# Mutating a nanobody against threonine dehydratase

The target was threonine dehydratase from Bacillaceae.

Target sequence: MEYLLKSKSSAIPCLIEADPGSNLYMIRSADTSGQGFNTKEELIQWVEENWNPEDFEDPEELKQAIRRISAD

Starting nanobody, numbered sequentially like the target: QVQLVESGGGLVQAGGSLRLSCVVSGSIPSSNLFGWYRQAPGKQRELVAAIGSRGATYYVDSVKGRFTISKDNAKKTVYLQMNSLKPEDTADYFCNLIQFTERPLFVWGQGTQVTVSS

In silico complex, binder last:
Amino acid sequence: MEYLLKSKSSAIPCLIEADPGSNLYMIRSADTSGQGFNTKEELIQWVEENWNPEDFEDPEELKQAIRRISAD
Amino acid sequence: QVQLVESGGGLVQAGGSLRLSCVVSGSIPSSNLFGWYRQAPGKQRELVAAIGSRGATYYVDSVKGRFTISKDNAKKTVYLQMNSLKPEDTADYFCNLIQFTERPLFVWGQGTQVTVSS
């Protein structure tokens, strides 16, 4: 799964990649910095602690992305 | 050395369609982000659409339902299909690639002009 999520203040979108088949869990912040995780639970926890849905153009897209990653 | 060349711009009447192409030369890393940006006279450059290496897309609200970003990996080409064009879509359109290596690298095309007449 891959999600492009645009914050209100940035020129480029944030990125989430969560693919259990390839054991790939990572984010890219709007400054292009990236961070990998060992599990989907670690990725979800990090995003929930570090990204505020209200900072995004569509907060529901971020919440939906997290729900879909969690259910996978 | 990656290079981007845009094409497909031109003059079109409102309600018309155009398809922009962005041809990539050089090697594309597996972790990347392509974007179409536009800049109208007197305005700041804005992101119009983006496509991730795994196919996720983003569209700015003003073009949702009218524009479609896509890519053809075999041709190393990124497209922007623009339908139901409006005079407000008039701008210089730029293709962008972000290569997510250890130090992300930005590559820009030279742009292609789109003019939508009323």

All structures and outcomes were computed, and none was confirmed by experiment.

## 1. S53G/P104V

The starting nanobody served as the parent sequence. Its S53, in CDR2, grazed target E2 and E17, while P104, in CDR3, rested against target T32. In predicted binding, S53G/P104V roughly tied with the parent sequence, which was retained. G53 still grazed E2 and V104 still met T32, suggesting that neither original side chain was essential.

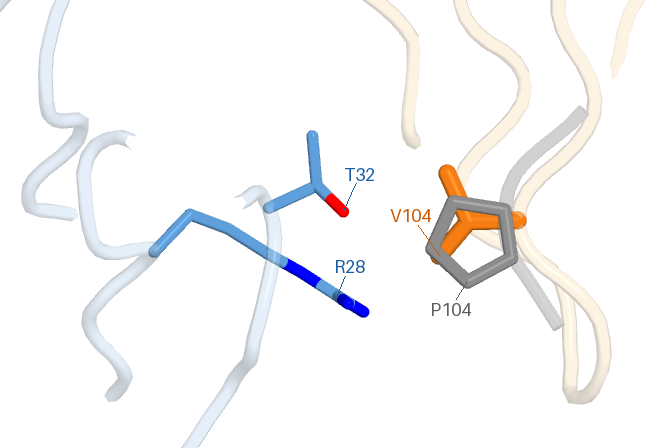
P104V beside target R28 and T32, with the old side chain gray, the new one orange and target residues blue. The close-ups each come from a single predicted structure, whose polar contacts are dashed; the text counts only contacts that most of the models share.

## 2. S53G/F100Y

This mutant paired S53G with a mutation of F100, whose CDR3 ring lay against target R28 and T32. Our model estimated that S53G/F100Y left binding about the same, and it was set aside. Y100 additionally reached target L15, and binder T101 gained a backbone hydrogen bond to R28. These additions brought no evident net benefit.

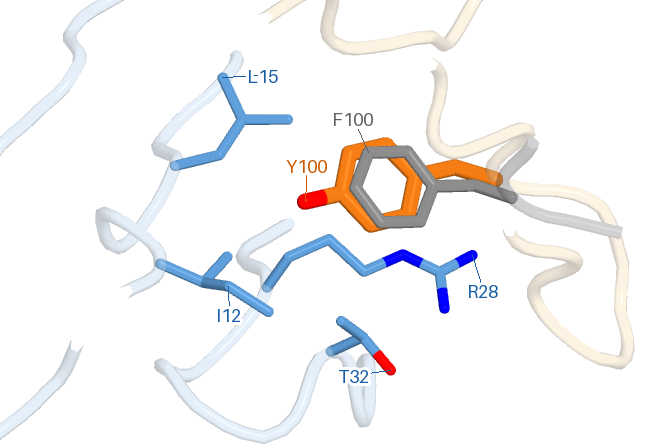
F100Y among target I12, L15, R28 and T32.

## 3. G52R/A56R

In CDR2, G52 lightly touched target E2 and L4, while A56 contacted target Y3 and made a backbone hydrogen bond to E2. Mutant G52R/A56R was modelled as a severely compromised binder and was discarded. No reliable pose emerged. Two long arginines may have crowded a site where the backbones approached closely.

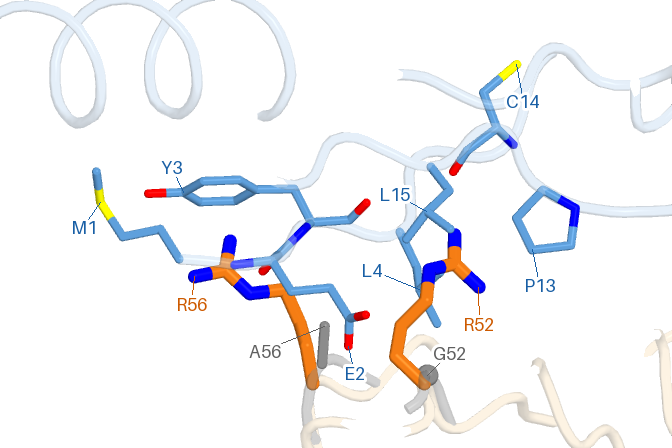
G52R/A56R overlaid on the parent pose, near target E2, Y3 and L4.

## 4. A50W/G52Y/A56K

Binder G52 and A56, both beside target E2, were mutated along with A50, which brushed target L4 and P13. According to the structural model, A50W/G52Y/A56K greatly decreased binding, so the parent sequence stayed. The mutant could not be placed with confidence, plausibly because three small residues had become bulky.

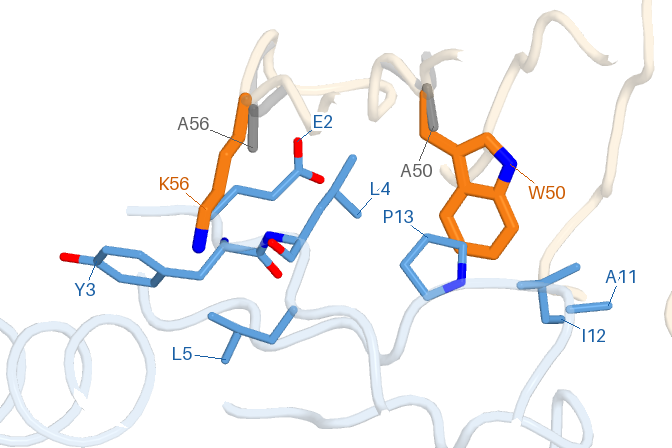
A50W and A56K overlaid on the parent pose, near target E2, L4 and P13.

## 5. I51T/G52E/F106M

Binder I51 and G52 skimmed target L4, and F106, in CDR3, leaned on target T32. For I51T/G52E/F106M, predicted affinity declined steeply, and the mutant was dropped. Its pose was uncertain. Glutamate at 52 could have added both crowding and repulsion near target E2, although its effect was not isolated.

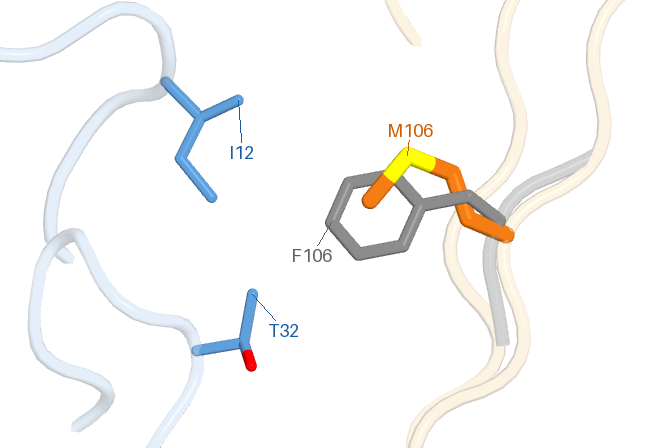
F106M overlaid on the parent pose, beside target I12 and T32.

## 6. R54K/Y58K

In CDR2, R54 formed salt bridges with target E17 and D19, while Y58 contacted target L4 and K6 and hydrogen-bonded to target E57. The R54K/Y58K mutations compromised predicted affinity and were not kept. K54 preserved both bridges but no longer packed against E17. K58 exchanged E57 for a salt bridge with target E61. Charge pairing apparently could not replace the broader, flatter side chains.

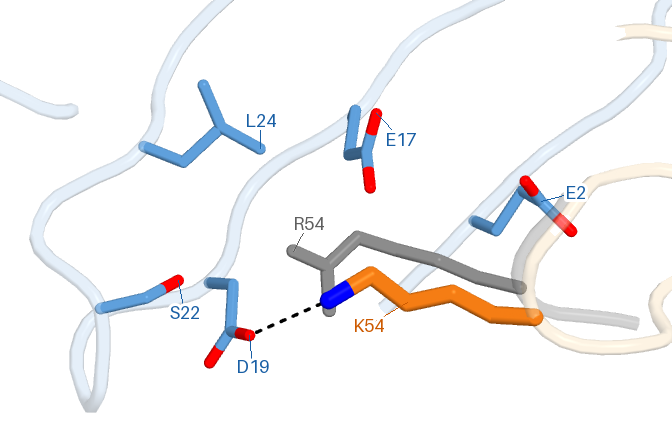
R54K near target E2, E17 and D19.

## 7. A56S/F106N

Binder A56 sat against target E2 and Y3, and binder F106 against target T32. Between A56S/F106N and the parent sequence, the predicted binding advantage went to the parent. S56 added hydrogen bonds to E2 but lost Y3, while N106 left T32 and only grazed target I12. The lost packing probably outweighed the new polar contacts.

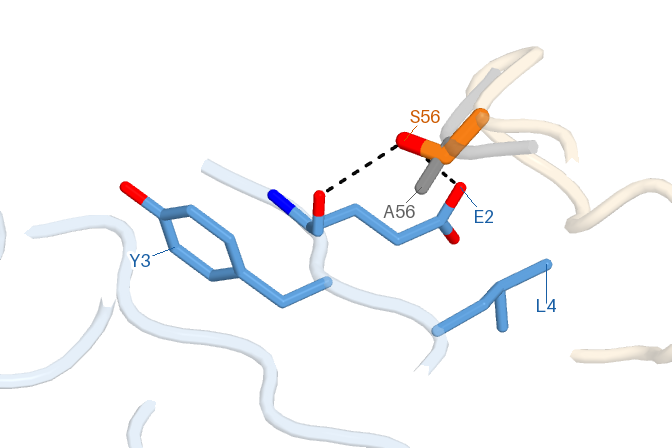
A56S beside target E2, Y3 and L4.

## 8. A50V/G52T/F100L

Binder A50 and G52 made glancing contact with target L4, while F100 covered target R28 and T32. Our model estimated that A50V/G52T/F100L sharply diminished binding, and it was discarded. No dependable pose was found. Every mutant replacing G52 had fared similarly, suggesting a need for glycine there, though each carried other mutations.

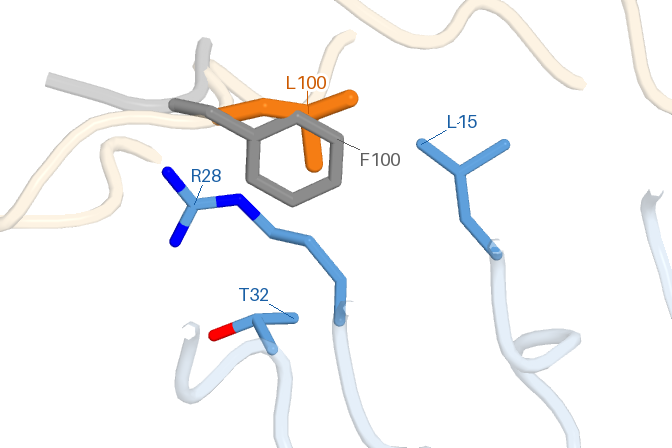
F100L near target L15, R28 and T32.

## 9. L33I/Y58E

L33, in CDR1, nestled against target L4 and P13, and binder Y58 spanned target L4, K6 and E57. Mutant L33I/Y58E behaved as a weaker binder in the prediction and was dropped. I33 kept both partners. E58 hydrogen-bonded to the K6 backbone but lost E57 and approached target E61, while binder R54 lost its bridge to target E17. Repulsion between E58 and E61 was a plausible contributor.

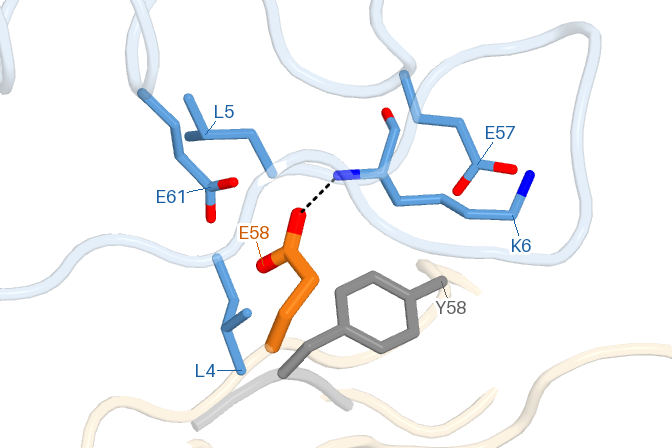
Y58E among target L4, K6, E57 and E61.

## 10. P29A/F100Y

P29, in CDR1, had no consistent target contact, whereas binder F100 lay on target R28 and T32. According to the structural model, P29A/F100Y increased binding, and it became the parent sequence. A29 also lacked steady contact, while Y100 added target L15 and a backbone hydrogen bond to R28. Since F100Y had only tied alongside S53G, either P29A helped indirectly or S53G had masked a benefit.

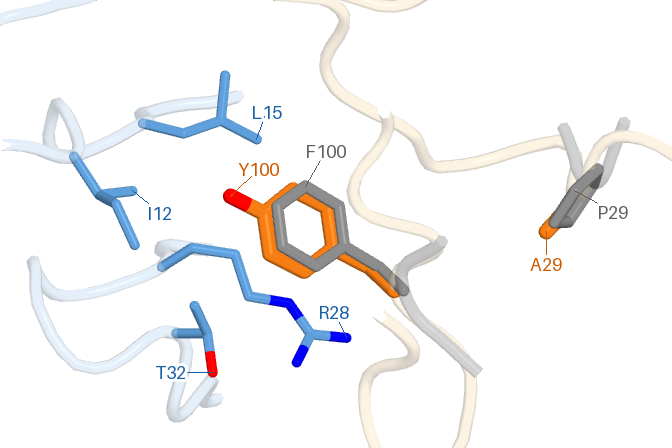
P29A/F100Y with target I12, L15, R28 and T32.

## 11. L33W/R54N

Binder L33 occupied the patch formed by target L4 and P13, and binder R54 paired with target E17 and D19. For L33W/R54N, computed affinity fell drastically, leaving the parent sequence in place. With no trustworthy pose, the cause remained open: tryptophan may have overfilled the patch, and neutral asparagine could not form salt bridges.

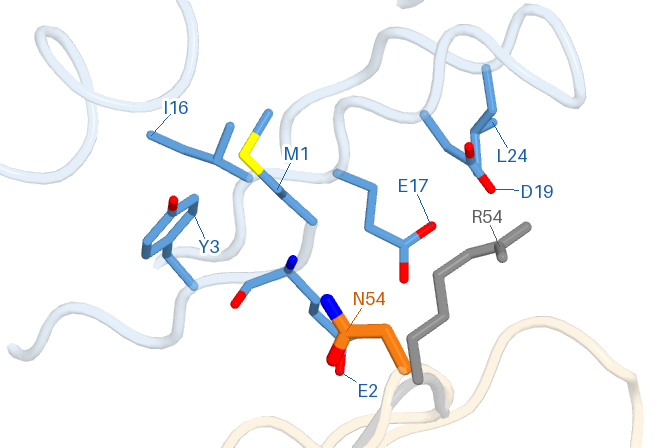
R54N overlaid on the parent pose, near target E2, E17 and D19.

## 12. Y58Q/F106Q

Binder Y58 touched target L4, K6 and E57, and F106 now met both target I12 and T32. The Y58Q/F106Q mutations largely spared predicted affinity but were not adopted. Q58 hydrogen-bonded to the L4 backbone and target E61, while Q106 merely brushed I12. The new bonds may have offset the lost aromatic packing.

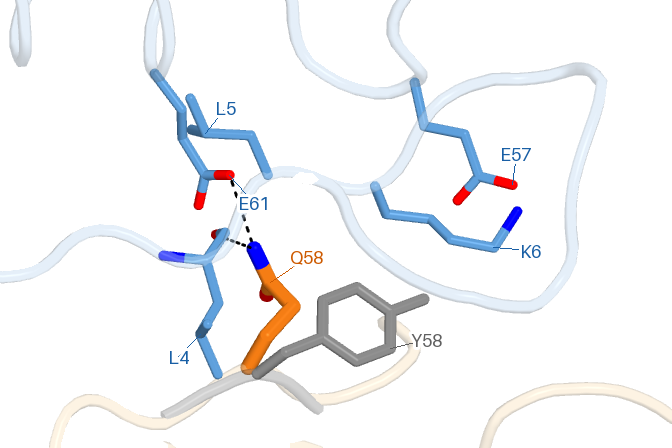
Y58Q among target L4, K6, E57 and E61.

## 13. G55D/I98P

G55, in CDR2, made a backbone hydrogen bond to target E2, and I98, in CDR3, contacted target I12 and T32. Against G55D/I98P, the parent sequence held a large advantage in predicted binding. The mutant had no convincing pose. Aspartate might have repelled E2, or proline might have distorted the base of CDR3.

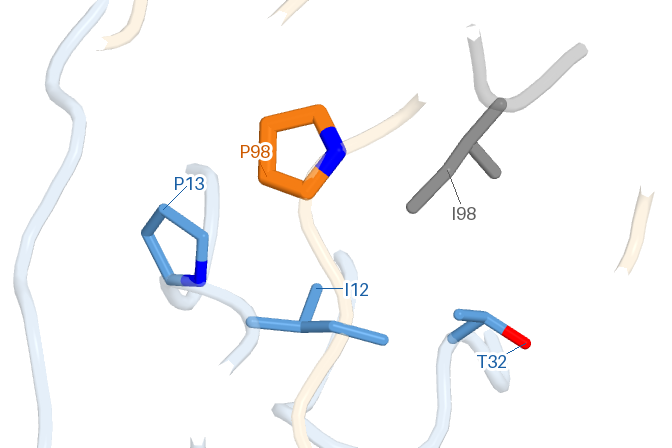
I98P overlaid on the parent pose, near target I12, P13 and T32.

## 14. L33Y/Y100P

Binder L33 adjoined target L4 and P13, while binder Y100 engaged target L15, R28 and T32. Our model estimated that L33Y/Y100P greatly diminished binding, and it was discarded. The complex could not be modelled reliably. Excess bulk at 33 and loss of the ring at 100 were both possible causes.

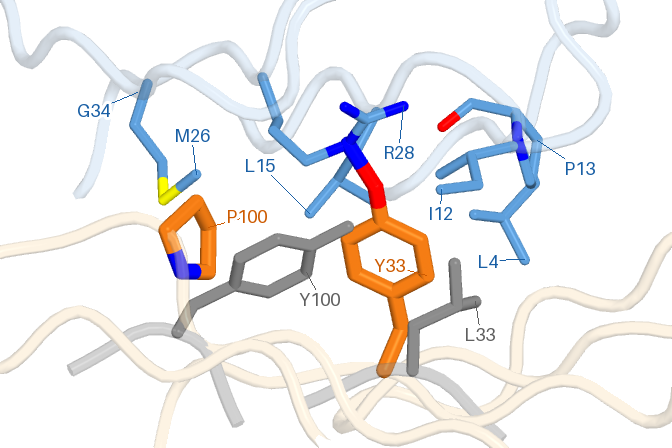
L33Y/Y100P with target L4, P13, L15 and R28.

## 15. S31T/P104V

S31, in CDR1, just reached target M26, and binder P104 rested on target T32. Mutant S31T/P104V was predicted to be an improved binder and became the parent sequence. T31 grazed target L15 as well as M26, and V104 kept T32. Binder S53 traded its hydrogen bond with target E17 for a backbone bond to target E2, while binder Y100 lost its bond to target R28. These mixed changes did not clearly explain the gain.

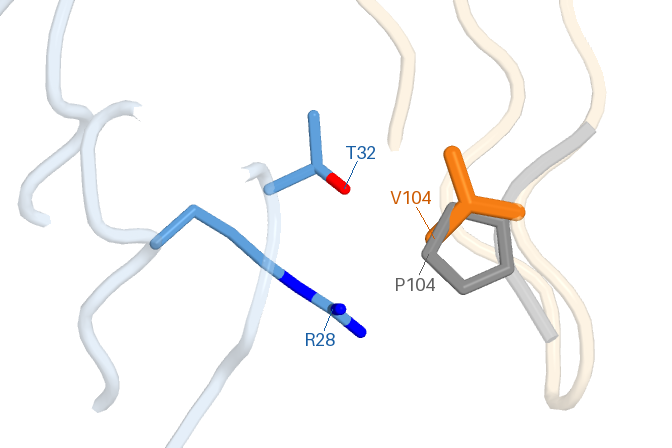
P104V beside target R28 and T32.

## 16. T31M/L33I/G55R

Binder T31 skimmed target L15 and M26, L33 met target L4 and P13, and G55 bonded through its backbone to target E2. According to the structural model, T31M/L33I/G55R increased binding, and it was kept. M31 packed against target L15, E17 and M26, while I33 and R55 preserved their predecessors' contacts. Methionine's longer reach offered a likely explanation, although no mutant isolated it.

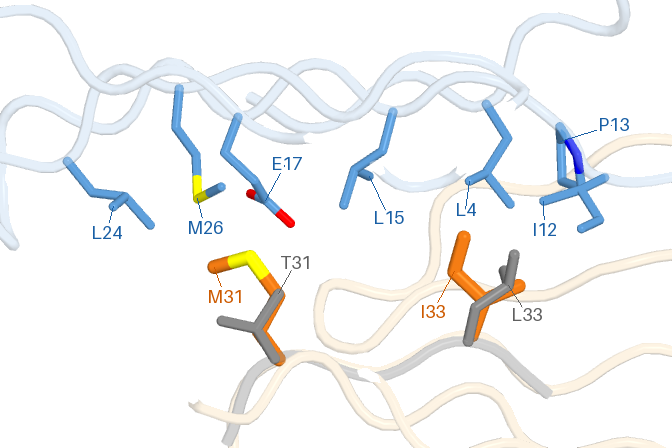
T31M and L33I among target L4, P13, L15, E17 and M26.

## What the predictions favored

The best design, P29A/S31M/L33I/G55R/F100Y/P104V, far surpassed the starting nanobody in predicted binding and had a confidently modelled interface.

Final sequence: QVQLVESGGGLVQAGGSLRLSCVVSGSIASMNIFGWYRQAPGKQRELVAAIGSRRATYYVDSVKGRFTISKDNAKKTVYLQMNSLKPEDTADYFCNLIQYTERVLFVWGQGTQVTVSS

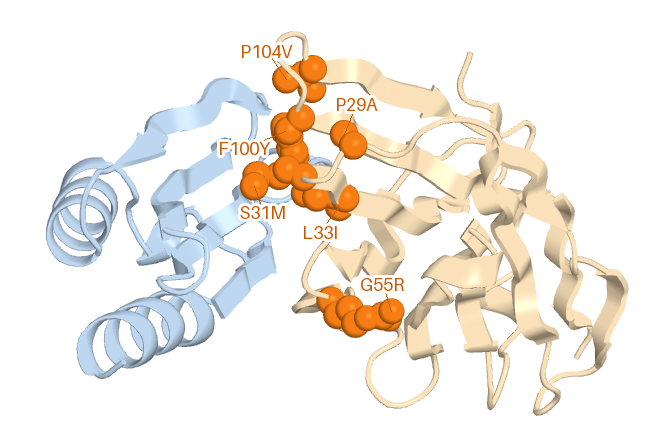
The final complex, with the target pale blue, the binder pale orange and mutated side chains as orange spheres.

The predictions favored a CDR2 whose backbone at 53–56 hydrogen-bonded to target E2, with small residues at 50, 52 and 56 and arginine at 54 bridging target E17 and D19. Binder position 58 accepted neutral tyrosine or glutamine. Elsewhere, the favored designs offered methionine at 31 for target L15 and M26, leucine or isoleucine at 33 for target L4 and P13, and an aromatic ring at 100 for target R28 and T32. Nonpolar binder residues at 98, 104 and 106 covered target I12 and T32.

The features to avoid, inferred from combined mutations, were bulk at 50, 52 or 56, aromatic rings at 33, charge at 58, acidic residues near target E2, and proline at 98 or 100.